# Reshaping a nanobody's contacts with a HEAT repeat protein

The most distinctive feature of this site is a phenylalanine on one of the target's helices. Its greasy, aromatic ring is met by side chains from two of the nanobody's binding loops, CDR1 and CDR2. Around it lie other oily residues, a few polar ones and some charged ones, so a binder here has to satisfy several kinds of chemistry at once.

The target is a HEAT repeat domain-containing protein from Chloroflexota, and the chain used may be one domain of it. The structures and the outcomes below were all computed, not measured, and whether any of these designs really binds is unknown.

Target sequence: MLGCAGINGYMPDKRVIEYHLSRLHDRSPAARIKAIRELGLLGDPATLEPLQVIFKNDPDAEVRKAAQDAGRAIFLKQREQSSAS

Starting nanobody: EVQLVESGGGVVQPGGSLRLSCAASGSTFNIIYEAWYRQAPGKQRELVALISILGYIKSADSVKGRFTISRVNAKDTVYLQMNSLRPEDTALYYCYMSRYVDGTTEDYWGQGTLVTVSS

In silico complex, binder last:
Amino acid sequence: MLGCAGINGYMPDKRVIEYHLSRLHDRSPAARIKAIRELGLLGDPATLEPLQVIFKNDPDAEVRKAAQDAGRAIFLKQREQSSAS
Amino acid sequence: EVQLVESGGGVVQPGGSLRLSCAASGSTFNIIYEAWYRQAPGKQRELVALISILGYIKSADSVKGRFTISRVNAKDTVYLQMNSLRPEDTALYYCYMSRYVDGTTEDYWGQGTLVTVSS
Repeated sequence: MLGCAGINGYMPDKRVIEYHLSRLHDRSPAARIKAIRELGLLGDPATLEPLQVIFKNDPDAEVRKAAQDAGRAIFLKQREQSSAS
Repeated sequence: EVQLVESGGGVVQPGGSLRLSCAASGSTFNIIYEAWYRQAPGKQRELVALISILGYIKSADSVKGRFTISRVNAKDTVYLQMNSLRPEDTALYYCYMSRYVDGTTEDYWGQGTLVTVSS
């Protein structure tokens, strides 16, 4: 898939994040949810703002819930990395 | 560059209520979360409540059911509604914001507003 950078100690490749961000506009709610979940796993705080837009505006309730869940996961990962516990 | 200004602190009797406000100005985008912390005399600063940008809320056990954090995005303002106040809630209350800018986390603190609960 994408490949060059390792995951530990390195932010996810910007191209991987941009790929999933582009899929947030897919006609299929299932495809949007999958992209949202991938962004949640990647854990980059830069994606919180696009996820907030989805949470506020997406017509599909399950997509909105997925955006909120992904945002929570990103937030919790960020606190874990900064708190040393 | 963000500036946080707290207001609403004061002196109140036990059982009373106060609402703290934190107005943010400057570059208030890319927020990760906002929070209220407090520091009582002789104690370490502790988290009171936080609210993430997507609405996840966490509160200290000592204030659950009594304090409610909320955010009004249109005003760039975070509130702490404090009900059923107790003498042990006496502290300097600080507003906090975390932003993510250009791959780094930036921390912003207000100057604090004093809450005194005494008869």

Residues are numbered sequentially along each chain, not by an antibody scheme. The phenylalanine is the target's F75. In the starting model, the binder's I32, Y33, L50, S52 and Y56 all rested against it. The binder's L54 reached a neighboring patch formed by the target's L51, Q52, F55 and G71, while Y100, in CDR3, covered the target's P45 and A46.

Each step below changed one or two residues of the best design so far. A change was kept only if the new version ranked better.

## Step 1: I31K and L54Y

The mutations I31K, in CDR1, and L54Y, in CDR2, were made together. The double mutant was a far poorer predicted binder, so the start was kept. I31 had only grazed the target's L48, but L54 sat among L51, Q52, F55 and G71, and its backbone hydrogen-bonded to Q68. The model could not place the new complex with confidence, so the new contacts cannot be read. Tyrosine's larger, more polar side chain may have suited the leucine's place poorly, though I31K could also have contributed.

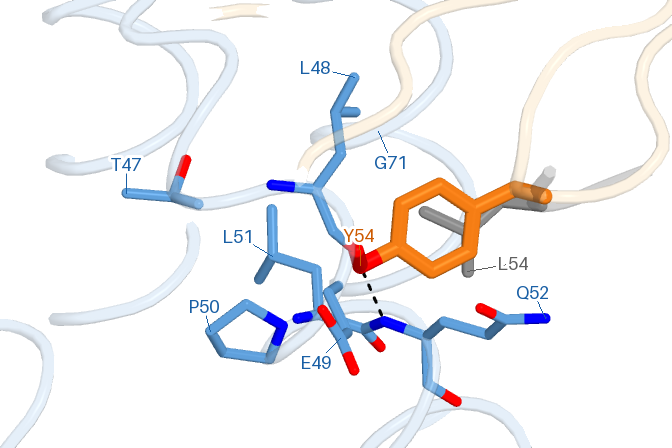
L54Y near the target's L48, L51, Q52 and G71, with the old side chain in gray, the new one in orange and the target's residues in blue. Here and below, any dashes link polar atoms that lie close in one sampled model; the text counts only contacts that most of the models share.

## Step 2: I53M

Next came a single mutation in CDR2, I53M. It was predicted to bind far worse, and the start remained the best design so far. I53 had lain against the target's L48 and Q52. Methionine is also hydrophobic, but longer and more flexible than the branched isoleucine, which may be why it did not substitute well. No reliable placement came out of the model, so this stays a guess.

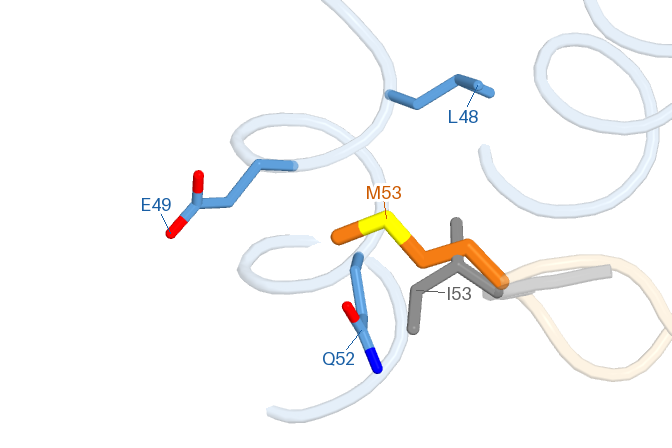
I53M beside the target's L48, E49 and Q52.

## Step 3: L50E and S52N

Two CDR2 residues facing the target's F75 were changed together, L50E and S52N. Affinity was expected to be greatly reduced, and the start was retained. Before the change, both side chains touched F75. Glutamate puts a negative charge where an oily leucine had met an aromatic ring, a likely mismatch. The predicted pose was too uncertain to show what either new residue did, and the pair does not reveal how much S52N mattered.

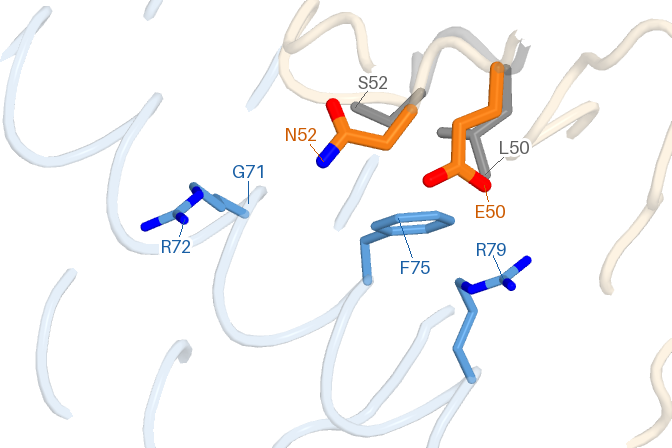
L50E and S52N, laid onto the earlier design's pose, near the target's G71, R72, F75 and R79.

## Step 4: I32L and Y33V

In CDR1, I32L and Y33V were introduced side by side. This version ranked far worse and was dropped. I32 had touched the target's L48 and F75, and Y33 had also leaned on F75. Valine has no aromatic ring and is much smaller than tyrosine, so lost coverage of F75 is a plausible cause. With no trustworthy pose, and with I32L present too, that cannot be confirmed.

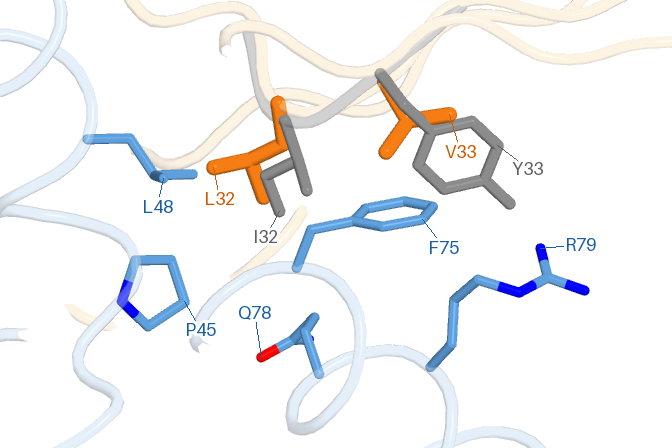
I32L and Y33V, laid onto the earlier design's pose, near the target's P45, L48, F75, Q78 and R79.

## Step 5: F29S and K58E

This step paired F29S, in CDR1, with K58E, in CDR2. The double mutant was a far better predicted binder and became the best design so far. K58 had been close to the target's R79, positive charge facing positive charge. E58 instead formed a salt bridge with R79. Swapping repulsion for attraction probably helped, although F29S came along as well. At position 29, both the old phenylalanine and the new serine made only a marginal contact with the target's E49.

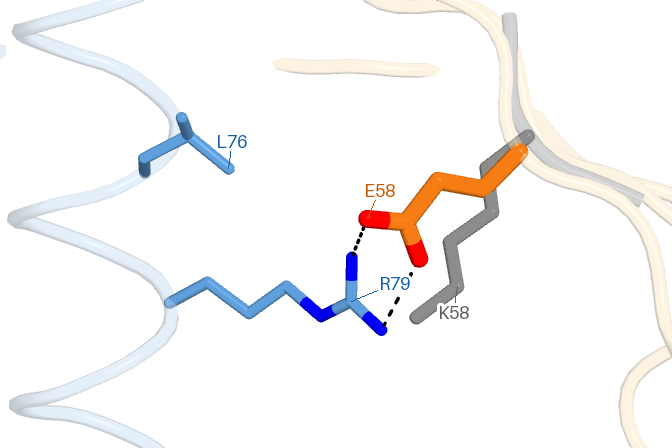
K58E facing the target's R79, with L76 nearby.

## Step 6: G55D

G55D, in CDR2, was tested alone on the improved design. It ranked better and was carried forward. G55 had no lasting contact with the target, whereas D55 rested against the target's F55. Glycine has no side chain to offer, so the added contact may account for the gain. It came with a cost elsewhere, as the binder's I53 no longer touched the target's L48.

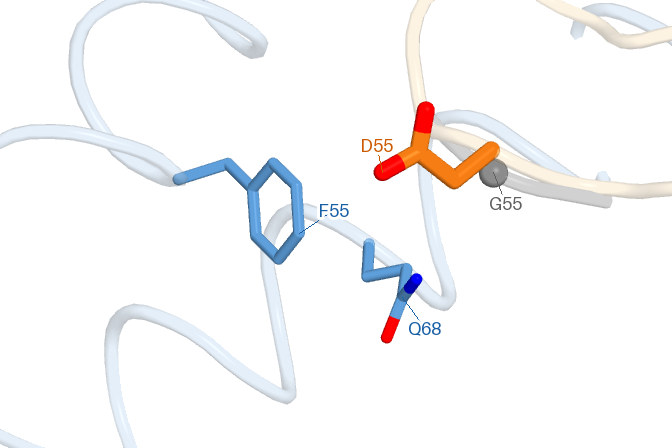
G55D near the target's F55 and Q68.

## Step 7: Y56Q and Y100T

Two tyrosines were replaced at once, Y56Q in CDR2 and Y100T in CDR3. The result was predicted to bind far worse, so the G55D design stayed in place. Y56 had covered the target's R72, F75 and L76, but Q56 kept only R72. Y100 had touched P45 and A46, but T100 kept only P45. The binder's I32 also lost F75. Both replacements lack an aromatic ring and covered less of the target, which fits the drop, but their separate shares are unknown.

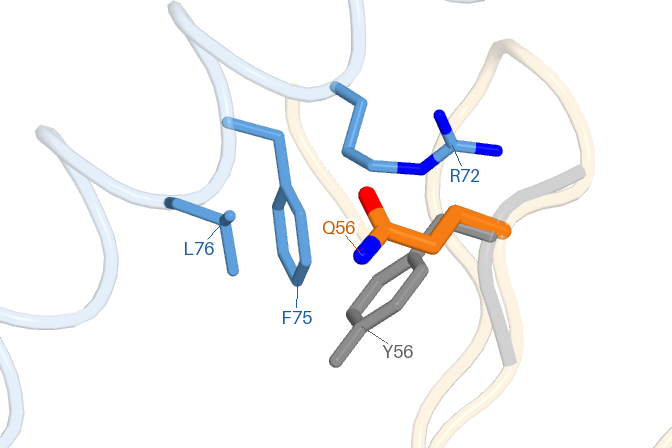
Y56Q near the target's R72, F75 and L76.

## Step 8: S52T and E106L

S52T, in CDR2, was combined with E106L, in CDR3. Together they were expected to enhance affinity, and this version became the best design so far. T52 stayed against the target's F75, as S52 had. Threonine's extra methyl group may suit that oily neighbor. Position 106 had no steady contact with the target before or after, and I32 lost its contact with F75, so the listed contacts do not fully explain the improvement or say which mutation earned it.

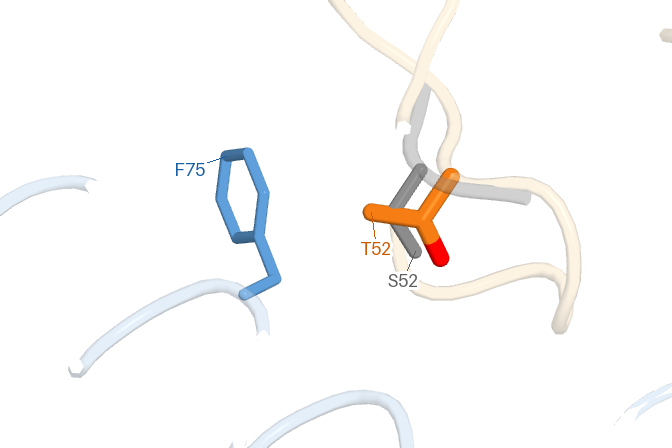
S52T beside the target's F75.

## Step 9: I32V and I53K

I32V, in CDR1, was joined to I53K, in CDR2. The pair made a poorer predicted binder and was not kept. V32 held on to the target's L48 but lost P45, which I32 had also touched. K53 gained a salt bridge with the target's E49 and stayed against Q52, yet the backbone hydrogen bond from position 53 to Q52 disappeared. The new charge pair evidently did not make up for the combined losses in the model.

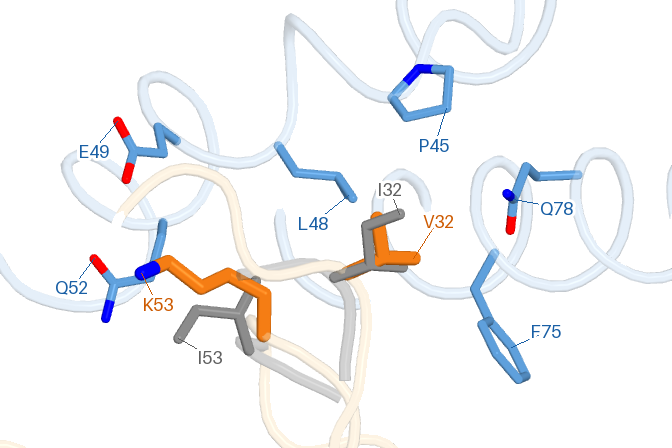
I32V and I53K near the target's P45, L48, E49, Q52 and F75.

## Step 10: N30G and Y33H

Here two CDR1 residues changed, N30G and Y33H. The predicted affinity was about the same, so the design from step 8 was kept. Residue 30 hydrogen-bonded to the target's E49 through its backbone, and G30 preserved that bond. H33 still lay against F75, as Y33 had, and I32 regained contact with F75. Histidine is also aromatic, which may be why it was tolerated.

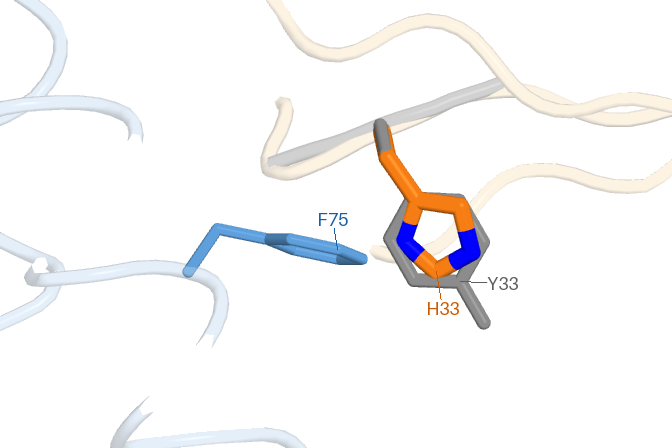
Y33H beside the target's F75.

## Step 11: I32V and I53Y

I32V returned, this time with I53Y. This combination ranked far worse and was rejected. V32 touched the target's L48 and F75 but not P45. Y53 remained against Q52 but, like K53 before it, lacked the backbone hydrogen bond to Q52. Since I32V was common to steps 9 and 11, tyrosine at 53 appears to be a worse partner for it than lysine, perhaps because of its bulk.

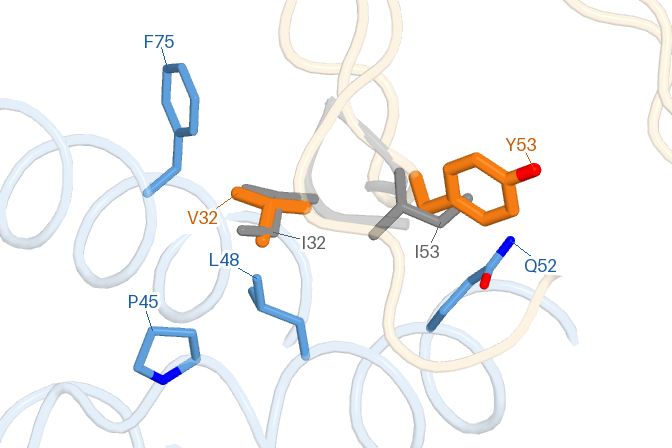
I32V and I53Y near the target's P45, L48, Q52 and F75.

## Step 12: E58K and Y100F

E58K restored the original lysine in CDR2, while Y100F altered CDR3. Affinity was predicted to fall sharply, and the mutations were discarded. K58 lost the salt bridge with the target's R79, as expected when a negative charge becomes positive. F100 kept the contacts with P45 and A46, and Y33 gained a hydrogen bond to R79. The lost charge pair is the clearest visible cause, but Y100F may have added to the damage.

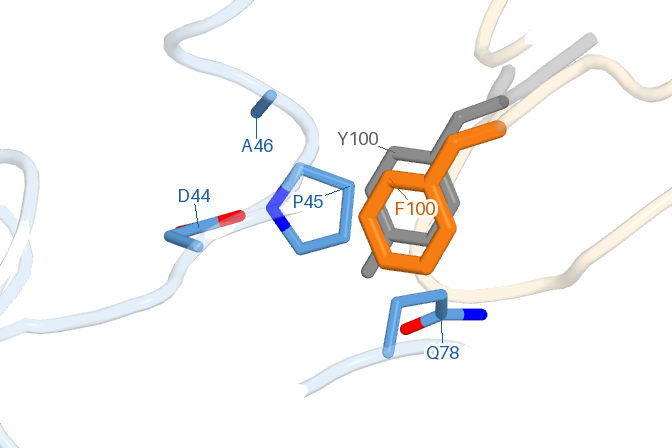
Y100F near the target's D44, P45, A46 and Q78.

## Step 13: D102S

A single CDR3 mutation, D102S, was tried next. It left the predicted affinity essentially unchanged, and the existing design was kept. Neither D102 nor S102 had a steady contact with the target, which fits the lack of any clear effect.

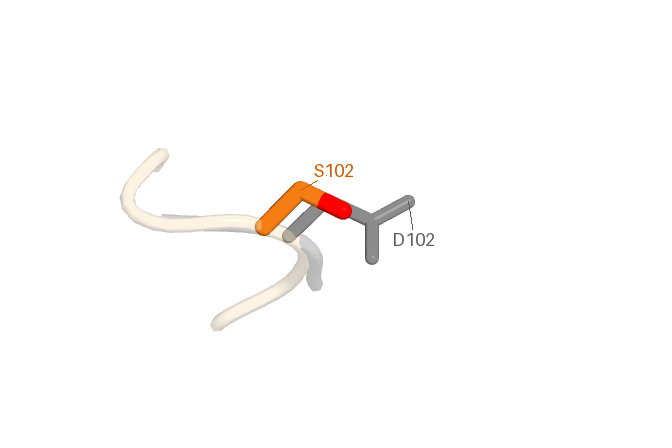
D102S, with no target residue close enough to be drawn.

## Step 14: E58T

E58T tested position 58 by itself. It was a poorer predicted binder, so E58 stayed. Threonine carries no charge, and the salt bridge with the target's R79 vanished with nothing steady in its place. Because nothing else was mutated, this is the cleanest evidence that glutamate was useful here.

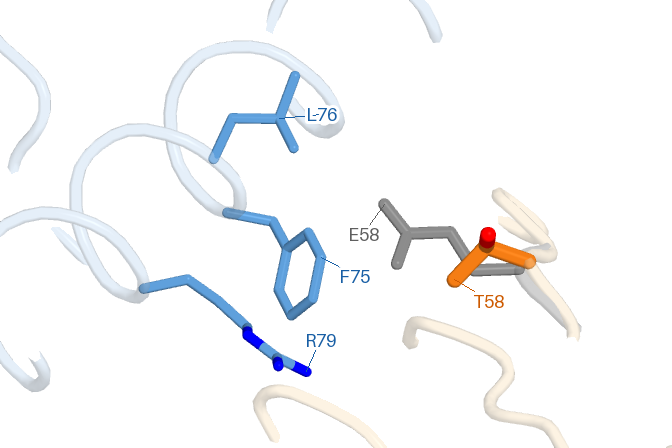
E58T near the target's F75, L76 and R79.

## Step 15: Y33P and T104R

Y33P, in CDR1, was paired with T104R, in CDR3. The double mutant was predicted to bind far worse and went no further. P33 lost the contact with the target's F75, while position 104 had no steady contact either way. I53 regained L48, but that did not rescue the design. Proline lacks the aromatic ring that tyrosine and histidine had placed against F75, a likely part of the problem.

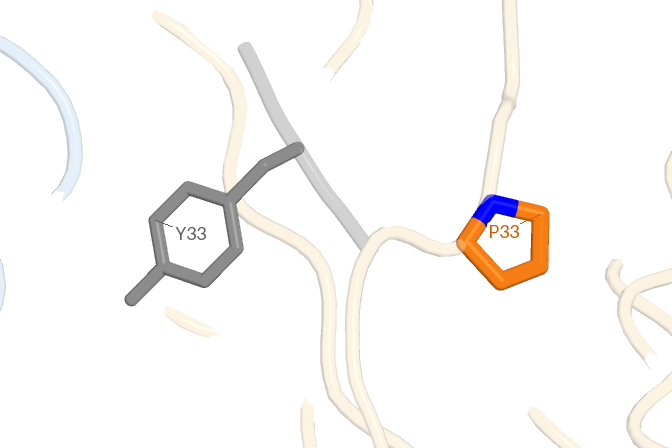
Y33P, with the old binder laid onto the new pose and no target residue close enough to be drawn.

## Step 16: Y33F and L50R

Y33F and L50R changed two neighbors of the target's F75. This version ranked far worse, leaving the step 8 design in place. Y33 and L50 had both rested on F75, but the new complex had no dependable pose. Phenylalanine keeps an aromatic ring, so the positive charge that L50R set against an oily surface is the likelier suspect, though the two were never separated.

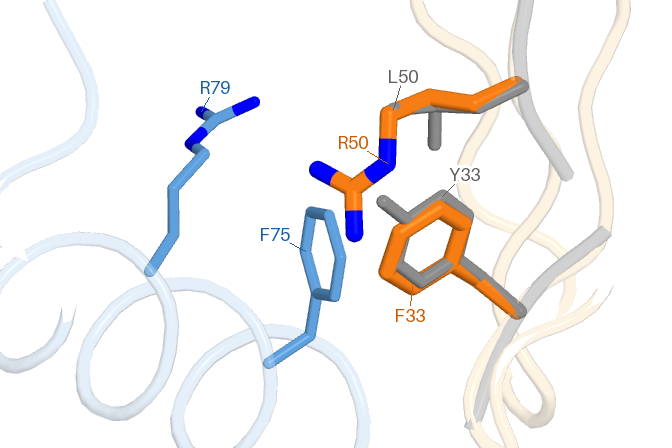
Y33F and L50R, laid onto the earlier design's pose, near the target's F75 and R79.

## The best design overall

The best design was the one reached in step 8. It carried F29S, S52T, G55D, K58E and E106L, and was a far better predicted binder than the start.

Final nanobody: EVQLVESGGGVVQPGGSLRLSCAASGSTSNIIYEAWYRQAPGKQRELVALITILDYIESADSVKGRFTISRVNAKDTVYLQMNSLRPEDTALYYCYMSRYVDGTTLDYWGQGTLVTVSS

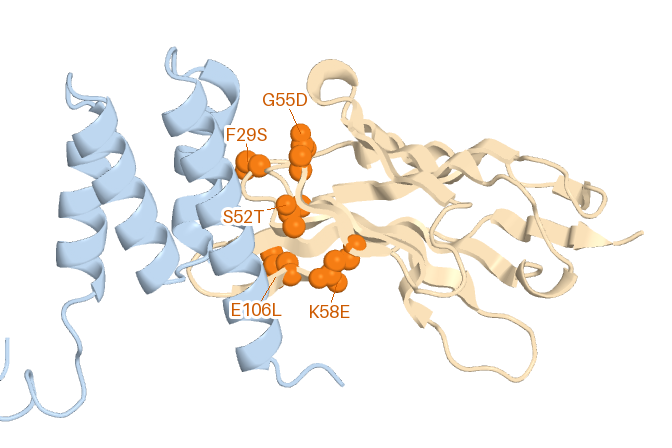
The whole final complex, with the target in pale blue, the binder in pale orange and the side chains that differ from the start as orange spheres.

## What this target wants from a binder

Around the target's F75, the predictions favor a snug, mostly uncharged surface. They favor an aromatic residue at binder position 33, where histidine did about as well as tyrosine, and leucine at 50, where both charged replacements failed, though always alongside another mutation. Threonine at 52 is a reasonable choice, with its credit shared with E106L. Tyrosine at 56 covered F75 and R72 together, and losing it coincided with a large drop.

Opposite the target's R79, the predictions favor a negative charge. Glutamate at 58 has the firmest support, and lysine or an uncharged threonine there is best avoided.

Along the rest of the site, they favor keeping leucine at 54 in its oily pocket and isoleucine at 53, where methionine failed alone and lysine and tyrosine failed beside I32V. Isoleucine at 32 and tyrosine at 100 also look worth keeping, but their replacements were only tested in pairs. Aspartate at 55, near the target's F55, helped on its own. Position 102, which lacks steady contact, seems free to vary, at least to serine.

The broader lesson is to match charge with opposite charge, keep oily contacts oily, and not assume that a new salt bridge will pay for contacts lost around it.